# Editing a minibinder against Sm D2

The starting design is a 93-residue minibinder that lays one strand and one helix against small nuclear ribonucleoprotein Sm D2, a core component of the eukaryotic spliceosome.

Target sequence: MSQYASVPKSELDESQIRELEEWEISQGPLSVLQQAVRNNSQVLISLRNNKKLLARVKAFDRHANMVLENVKEMWVETPKGKNAKPVNKDRFISKMFLRGDSVILVLRNAA

Starting binder: SEKEEEKEELIEELKALIEELKELVKNPDKWDRKEALEIINGMIELIEMIGPLAGKGIEVVLIGYPKVDNKEELQEMDKLIIEIIKEILEMLQ

Predicted complex (target, then binder):
Amino acid sequence: MSQYASVPKSELDESQIRELEEWEISQGPLSVLQQAVRNNSQVLISLRNNKKLLARVKAFDRHANMVLENVKEMWVETPKGKNAKPVNKDRFISKMFLRGDSVILVLRNAA
Amino acid sequence: SEKEEEKEELIEELKALIEELKELVKNPDKWDRKEALEIINGMIELIEMIGPLAGKGIEVVLIGYPKVDNKEELQEMDKLIIEIIKEILEMLQ
Repeated sequence: MSQYASVPKSELDESQIRELEEWEISQGPLSVLQQAVRNNSQVLISLRNNKKLLARVKAFDRHANMVLENVKEMWVETPKGKNAKPVNKDRFISKMFLRGDSVILVLRNAA
Repeated sequence: SEKEEEKEELIEELKALIEELKELVKNPDKWDRKEALEIINGMIELIEMIGPLAGKGIEVVLIGYPKVDNKEELQEMDKLIIEIIKEILEMLQ
């Protein structure tokens, strides 16, 4: 565990900040993204707008901003009308940038 | 089998946590960010325990649970998380 995790970043020098960031990626909550990049594996990303992305992660940063490739964007629409049932929709995006503040959670299937 | 019985016990625990978070969200005067986050982390831990028993190695990380306590936004996020967890549970069954 990084000794700097409980210290405000304003009190850390540049070397200490880099060590903290390396710890967060390797051992903290972003390790799922690191494994996805290293293994070129797909992740399922749940977004705040209730859409999901099934994609390969090319790059990410400590804020969970991501460069994604081969993206299947998935969502549900409910058509207007009496007795309308939800319809699953998707589209393909070859490459996109995803802001980390839109992400709720990330799931990786290692098997 | 013991493996299937263990999986069902964990699923029942997950369902209980889902109901606990639902109740917390329904009572905004009693809602507490720390309690909600503890329940959510518990649900994620159970999913990661159930996964191998269902023959699926899955890893889940919560990204967007901000430290700033905007109560209404977090309560709506709790509702979305409940639905996401239920979908993951369906994948494991």

All structures and outcomes here are model predictions, not experimental results.

The binder's strand and flanking loops, residues 57 to 64, form backbone hydrogen bonds along the target from Val103 to Ala111. On the binder's third helix, Leu80, Ile81, Ile84 and Ile88 cover a nonpolar patch formed by target Ile104, Leu105 and Leu107. Binder Glu73 and Glu87 add salt bridges to target Arg48 and Lys52, respectively. Each round edits the baseline, the best binder so far, and is judged against it.

## Ile58Thr + Leu62Tyr

Where does this pair belong: stronger predicted binder, weaker, or no change?

Much weaker, so the baseline stays. Position 58 shifts from target Asn109 to Leu107, while Tyr62 only grazes target Ile104, which leucine rested against. Binder Ile88 also loses target Leu107, and Gly57 loses its bond to target Ala111. Looser packing may be the cause, though neither edit is tested alone.

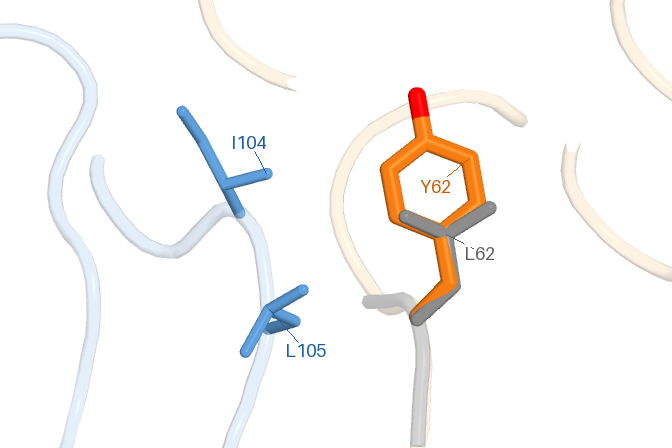
Leu62Tyr, with the old side chain gray, the new one orange, and target Ile104 and Leu105 blue. These views use one predicted model apiece and draw its polar contacts as dashes; the text follows the consensus of the predictions, so the two can differ.

## Val61Ile + Met77Pro

Does this pair raise, lower or preserve predicted binding?

It lowers it sharply and is dropped. Val61 touches target Pro29 and Val32 in the baseline, and Met77 leans on target Arg48, but the variant cannot be placed reliably. Proline may disrupt the helix, since it lacks a backbone amide hydrogen.

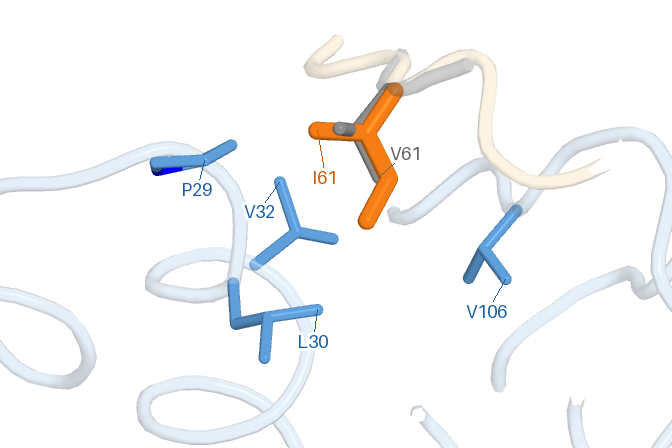
Val61Ile beside target Pro29, Leu30, Val32 and Val106.

## Gly57Asn + Ile58Arg

Is predicted binding lost with these edits?

No, it is roughly preserved, and the baseline stands. Asn57 rests on target Ala110 and keeps that backbone bond, but loses the one to Ala111. Arg58 retains contact with target Asn109, adds a hydrogen bond to it and reaches Leu107. This end of the strand seems to tolerate polar side chains.

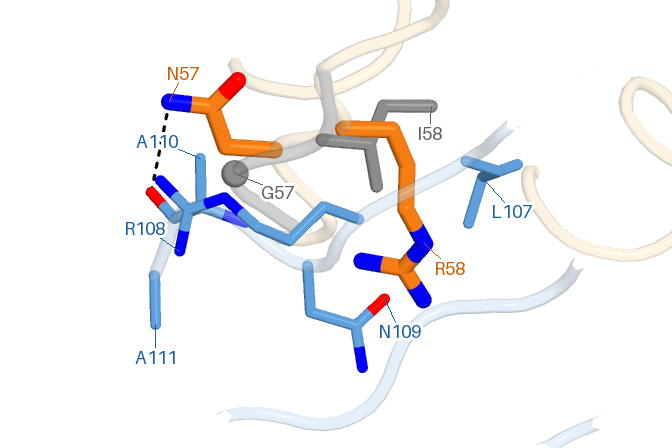
Gly57Asn + Ile58Arg along target Leu107 to Ala111.

## Leu62Ala + Leu80Glu

If you tried this pair, what would you anticipate for binding?

Essentially no change is predicted, so neither is kept. Ala62 hardly reaches target Ile104. Glu80 stays against that residue and trades target Asn50 for a salt bridge with Arg48. The new charge pair may offset lost packing, or both edits may matter little.

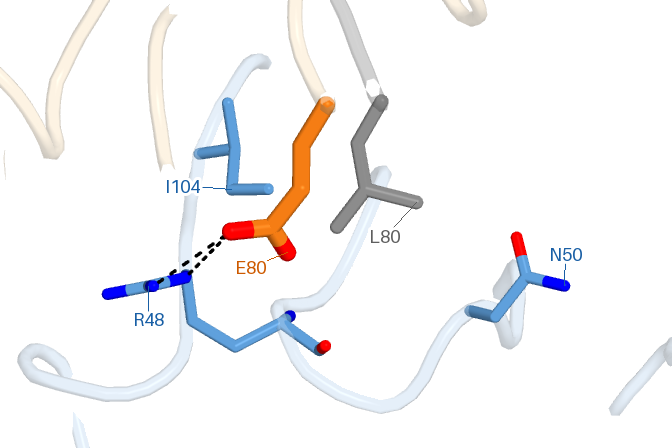
Leu80Glu with target Arg48, Asn50 and Ile104.

## Val60Trp + Leu62Arg

Is the modelled binder now stronger, weaker or unchanged?

Far weaker, and the pair is discarded. Val60 ordinarily sits on target Leu105 and Leu107, and Leu62 on target Ile104. No dependable arrangement emerges for the variant. A bulky ring and a charge plausibly fit poorly on this nonpolar surface.

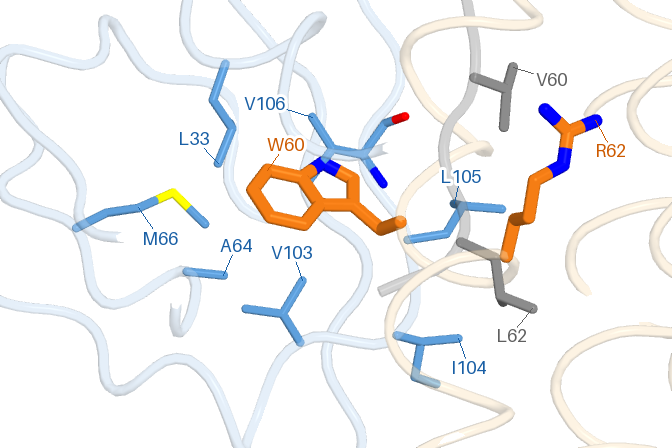
Val60Trp + Leu62Arg laid onto the earlier design's pose, with target residues including Val103 to Val106.

## Glu59Pro + Val60Pro

Would these edits raise, lower or preserve computed binding?

They lower it greatly, leaving the baseline in place and the variant's position uncertain. Glu59 normally holds target Arg108 through both backbone and side chain, next to Val60's nonpolar contacts. Consecutive prolines probably spoil the strand pairing, as they restrict the backbone and cannot donate hydrogen bonds.

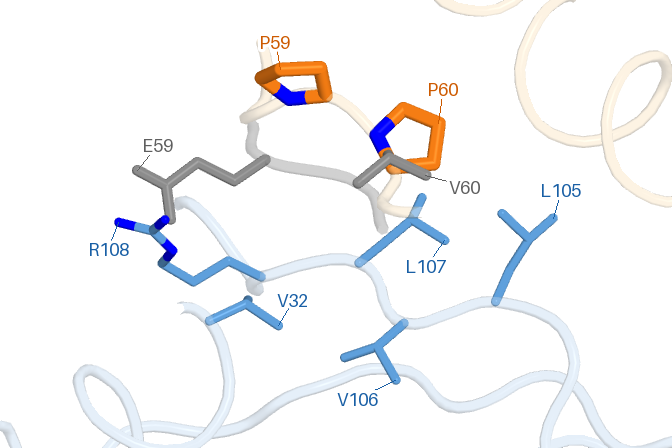
Glu59Pro + Val60Pro with target Val32 and Leu105 to Arg108.

## Glu59Asp + Val60Tyr

Does this pair cost any predicted binding?

Yes, it declines steeply, and the pair is set aside. The complex is too uncertain to show what becomes of the contacts with target Arg108, Leu105 and Leu107. Every replacement of Val60 so far accompanies a large loss, suggesting a need for compact valine, though each comes with a second edit.

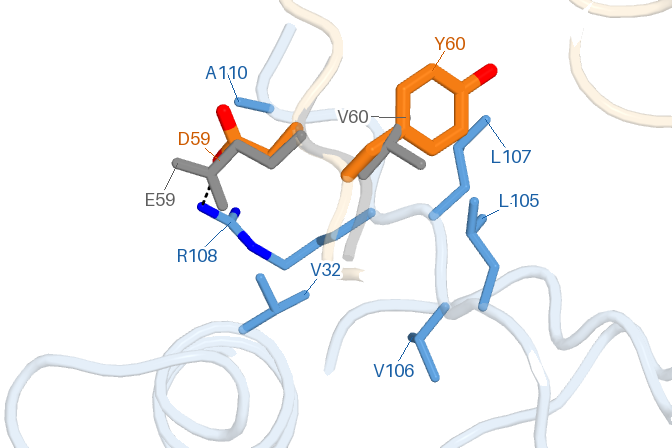
Glu59Asp + Val60Tyr near target Leu105, Leu107 and Arg108.

## Val61Asn + Leu62Phe

What would you expect from trying these two?

A decline in predicted binding, so the baseline holds. Asn61 keeps valine's contacts with target Pro29, Val32 and Val106 and adds a hydrogen bond to Gly28's backbone. Phe62 still meets target Ile104. However, the binder loses backbone bonds to target Ala111 and Val103, so frayed pairing at both ends may outweigh the new bond.

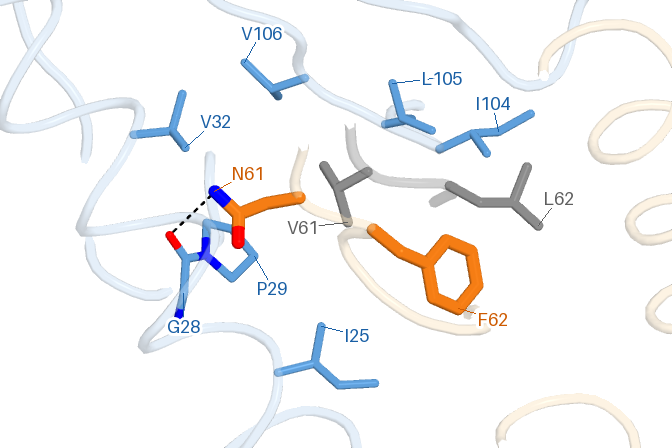
Val61Asn + Leu62Phe with target Gly28, Pro29, Val32 and Ile104.

## Ile84Tyr + Glu90Ala

Which prediction fits here: stronger binder, weaker binder or no change?

Stronger, and both edits enter the baseline. Tyr84 keeps target Ser46 and Leu105, exchanges Ile104 for Lys52, and hydrogen-bonds to Leu47's backbone. Binder Lys67 also gains a bond to the backbone of target His63. Position 90 has no lasting target contact before or after, so tyrosine is the more obvious explanation, but its share is not isolated.

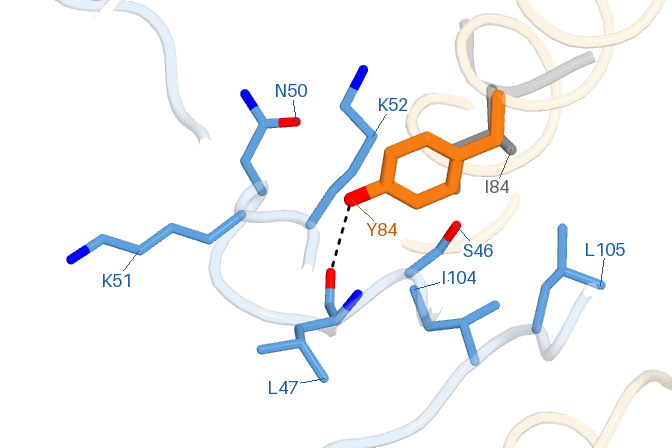
Ile84Tyr among target Ser46, Leu47, Lys52, Ile104 and Leu105.

## Gly57Pro + Lys67Leu

Does modelled binding rise, fall or hold with this pair?

It rises, and both are carried forward. Pro57 keeps the backbone bond to target Ala110 and settles against Ala110 and Ala111. Leu67 gives up the bond to target His63. Proline may help by stiffening the loop and adding nonpolar contact, although leucine could also contribute.

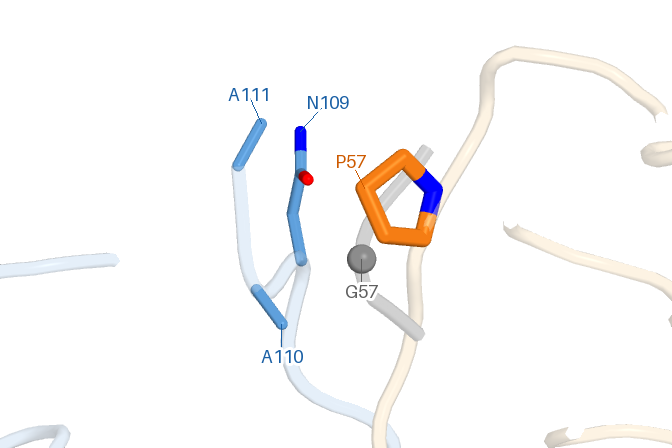
Gly57Pro beside target Asn109, Ala110 and Ala111.

## Glu59Asp + Tyr84Phe

Is binding expected to be lost here?

No, the prediction is about level, and the baseline is retained. Asp59 keeps both the backbone bond and the salt bridge to target Arg108. Phe84 forfeits the baseline tyrosine's bonds to the backbone of target Leu47 and Lys51 but picks up Leu44 and Leu105. The hydroxyl appears dispensable, and the tolerated aspartate points to Val60Tyr as the likelier cause of the earlier loss.

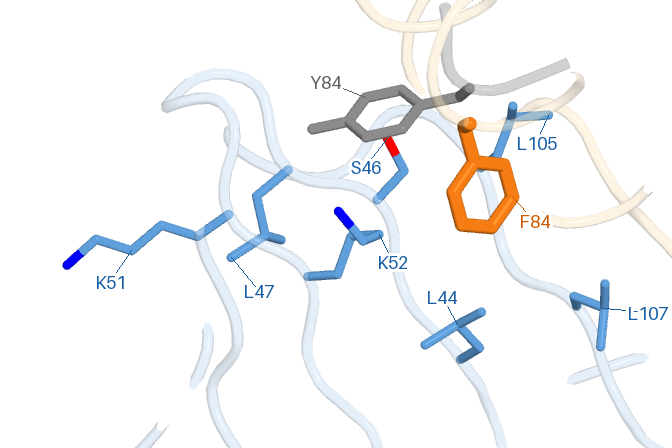
Tyr84Phe with target Leu44, Leu47, Lys51, Lys52 and Leu105.

## Tyr84Met + Glu87Gln

What outcome would you anticipate from this combination?

Much the same predicted binding, so it is not adopted. Met84 loses tyrosine's hydrogen bonds and touches the same target residues as phenylalanine did. Gln87 replaces the salt bridge to target Lys52 with a hydrogen bond. Neither the ring nor the charge seems essential.

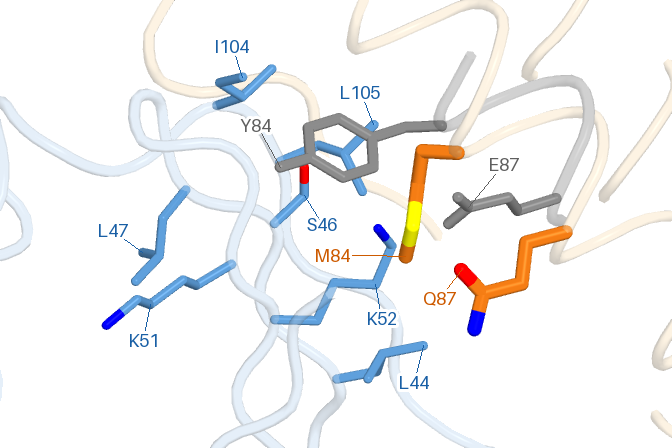
Tyr84Met + Glu87Gln near target Leu44, Ser46, Lys52 and Leu105.

## Val61Ala + Tyr84Ile

Would you sort this variant as stronger, weaker or unchanged?

It is predicted to be stronger and becomes the baseline. Ala61 still touches target Pro29 and Val32, and keeps its backbone bond to Val106 while losing the packing there. Position 84 returns to isoleucine, trading target Lys52 and the hydrogen bonds for Ile104 and Leu105. Binder Val60 regains target Leu105, and Gly64 its bond to target Ile104. Since an earlier gain accompanied the opposite swap at 84, alanine may be letting the strand seat better, but the edits are not separated.

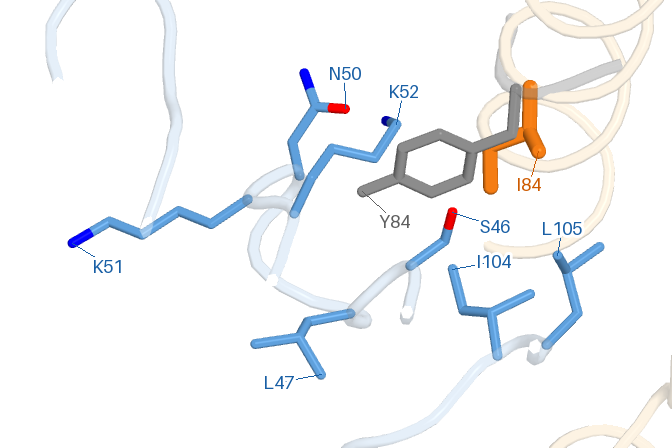
Tyr84Ile among target Ser46, Lys52, Ile104 and Leu105.

## Glu87Asn + Ile88Val

Do these edits raise, lower or preserve expected binding?

They preserve it, without displacing the baseline. Asn87 loses the salt bridge and scarcely reaches target Lys52, while Val88 still covers target Leu107. This end of the helix appears forgiving of shorter side chains.

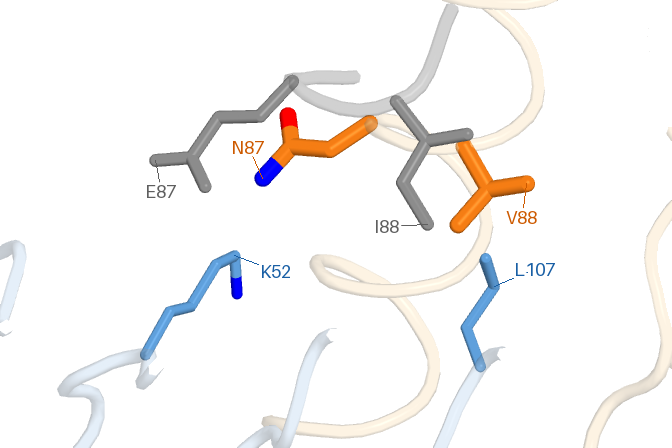
Glu87Asn + Ile88Val with target Lys52 and Leu107.

## Glu73Arg + Leu80Phe

Is computed binding lost with this pair?

Yes, it declines, and the edits are left behind. Arg73 puts a positive charge near target Arg48, where glutamate formed a salt bridge. Phe80 keeps target Asn50 and Ile104 but loses Arg48. Charge repulsion is a plausible cause, perhaps compounded by the lost packing.

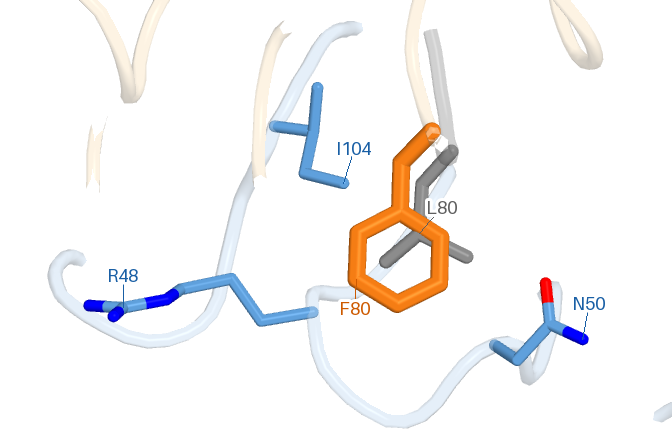
Leu80Phe beside target Arg48, Asn50 and Ile104.

## Leu62Val + Glu73Ile

If you made these edits, how would you expect binding to respond?

A large decline is predicted, so the baseline remains. Position 62 only skims the target with either side chain. Ile73 loses the bridge to target Arg48, and binder Pro57 no longer rests on target Ala110. The missing bridge is again a suspect, though the contacts do not explain why this loss exceeds the previous one.

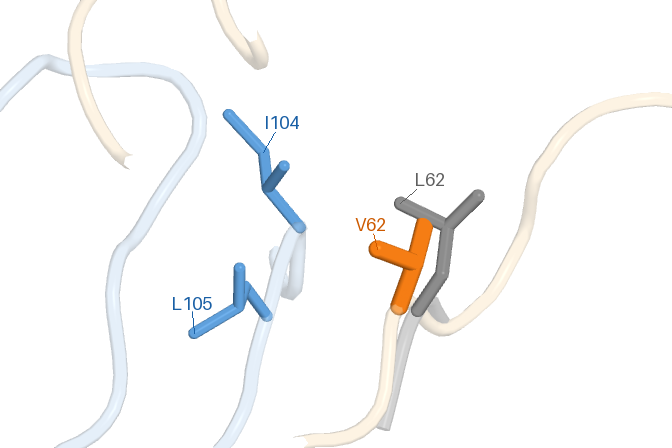
Leu62Val near target Ile104 and Leu105.

## The final design

The best design comes from the Val61Ala + Tyr84Ile round and is predicted to bind far better than the start. It carries Gly57Pro + Val61Ala + Lys67Leu + Glu90Ala, with position 84 back at isoleucine.

Final binder: SEKEEEKEELIEELKALIEELKELVKNPDKWDRKEALEIINGMIELIEMIGPLAGKPIEVALIGYPLVDNKEELQEMDKLIIEIIKEILAMLQ

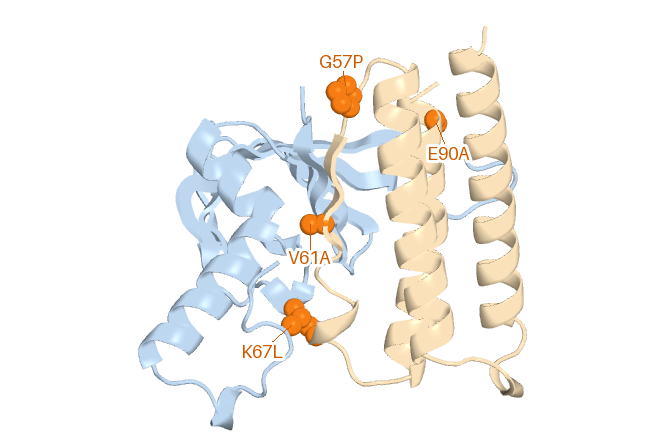
The final complex, with the target pale blue, the binder pale orange and side chains that differ from the start as orange spheres.

## What does Sm D2 want from a binder?

The predictions favor unbroken backbone pairing between binder residues 57 to 64 and target Val103 to Ala111. The best version has proline at 57, an acid at 59 facing target Arg108, valine at 60 on target Leu105 and Leu107, and alanine at 61 against target Pro29 and Val32.

On the helix, they favor glutamate at 73 facing target Arg48, with nonpolar side chains at 77, 80, 81, 84 and 88 covering target Ile104, Leu105 and Leu107. Position 84 accepts several sizeable side chains, 80 tolerates glutamate in one pairing, and the charge at 87 appears optional.

Although the edits all come in pairs, the predictions argue against proline within the strand or helix, large aromatic rings at 60, aromatic residues or arginine at 62, and removal of the acid at 73.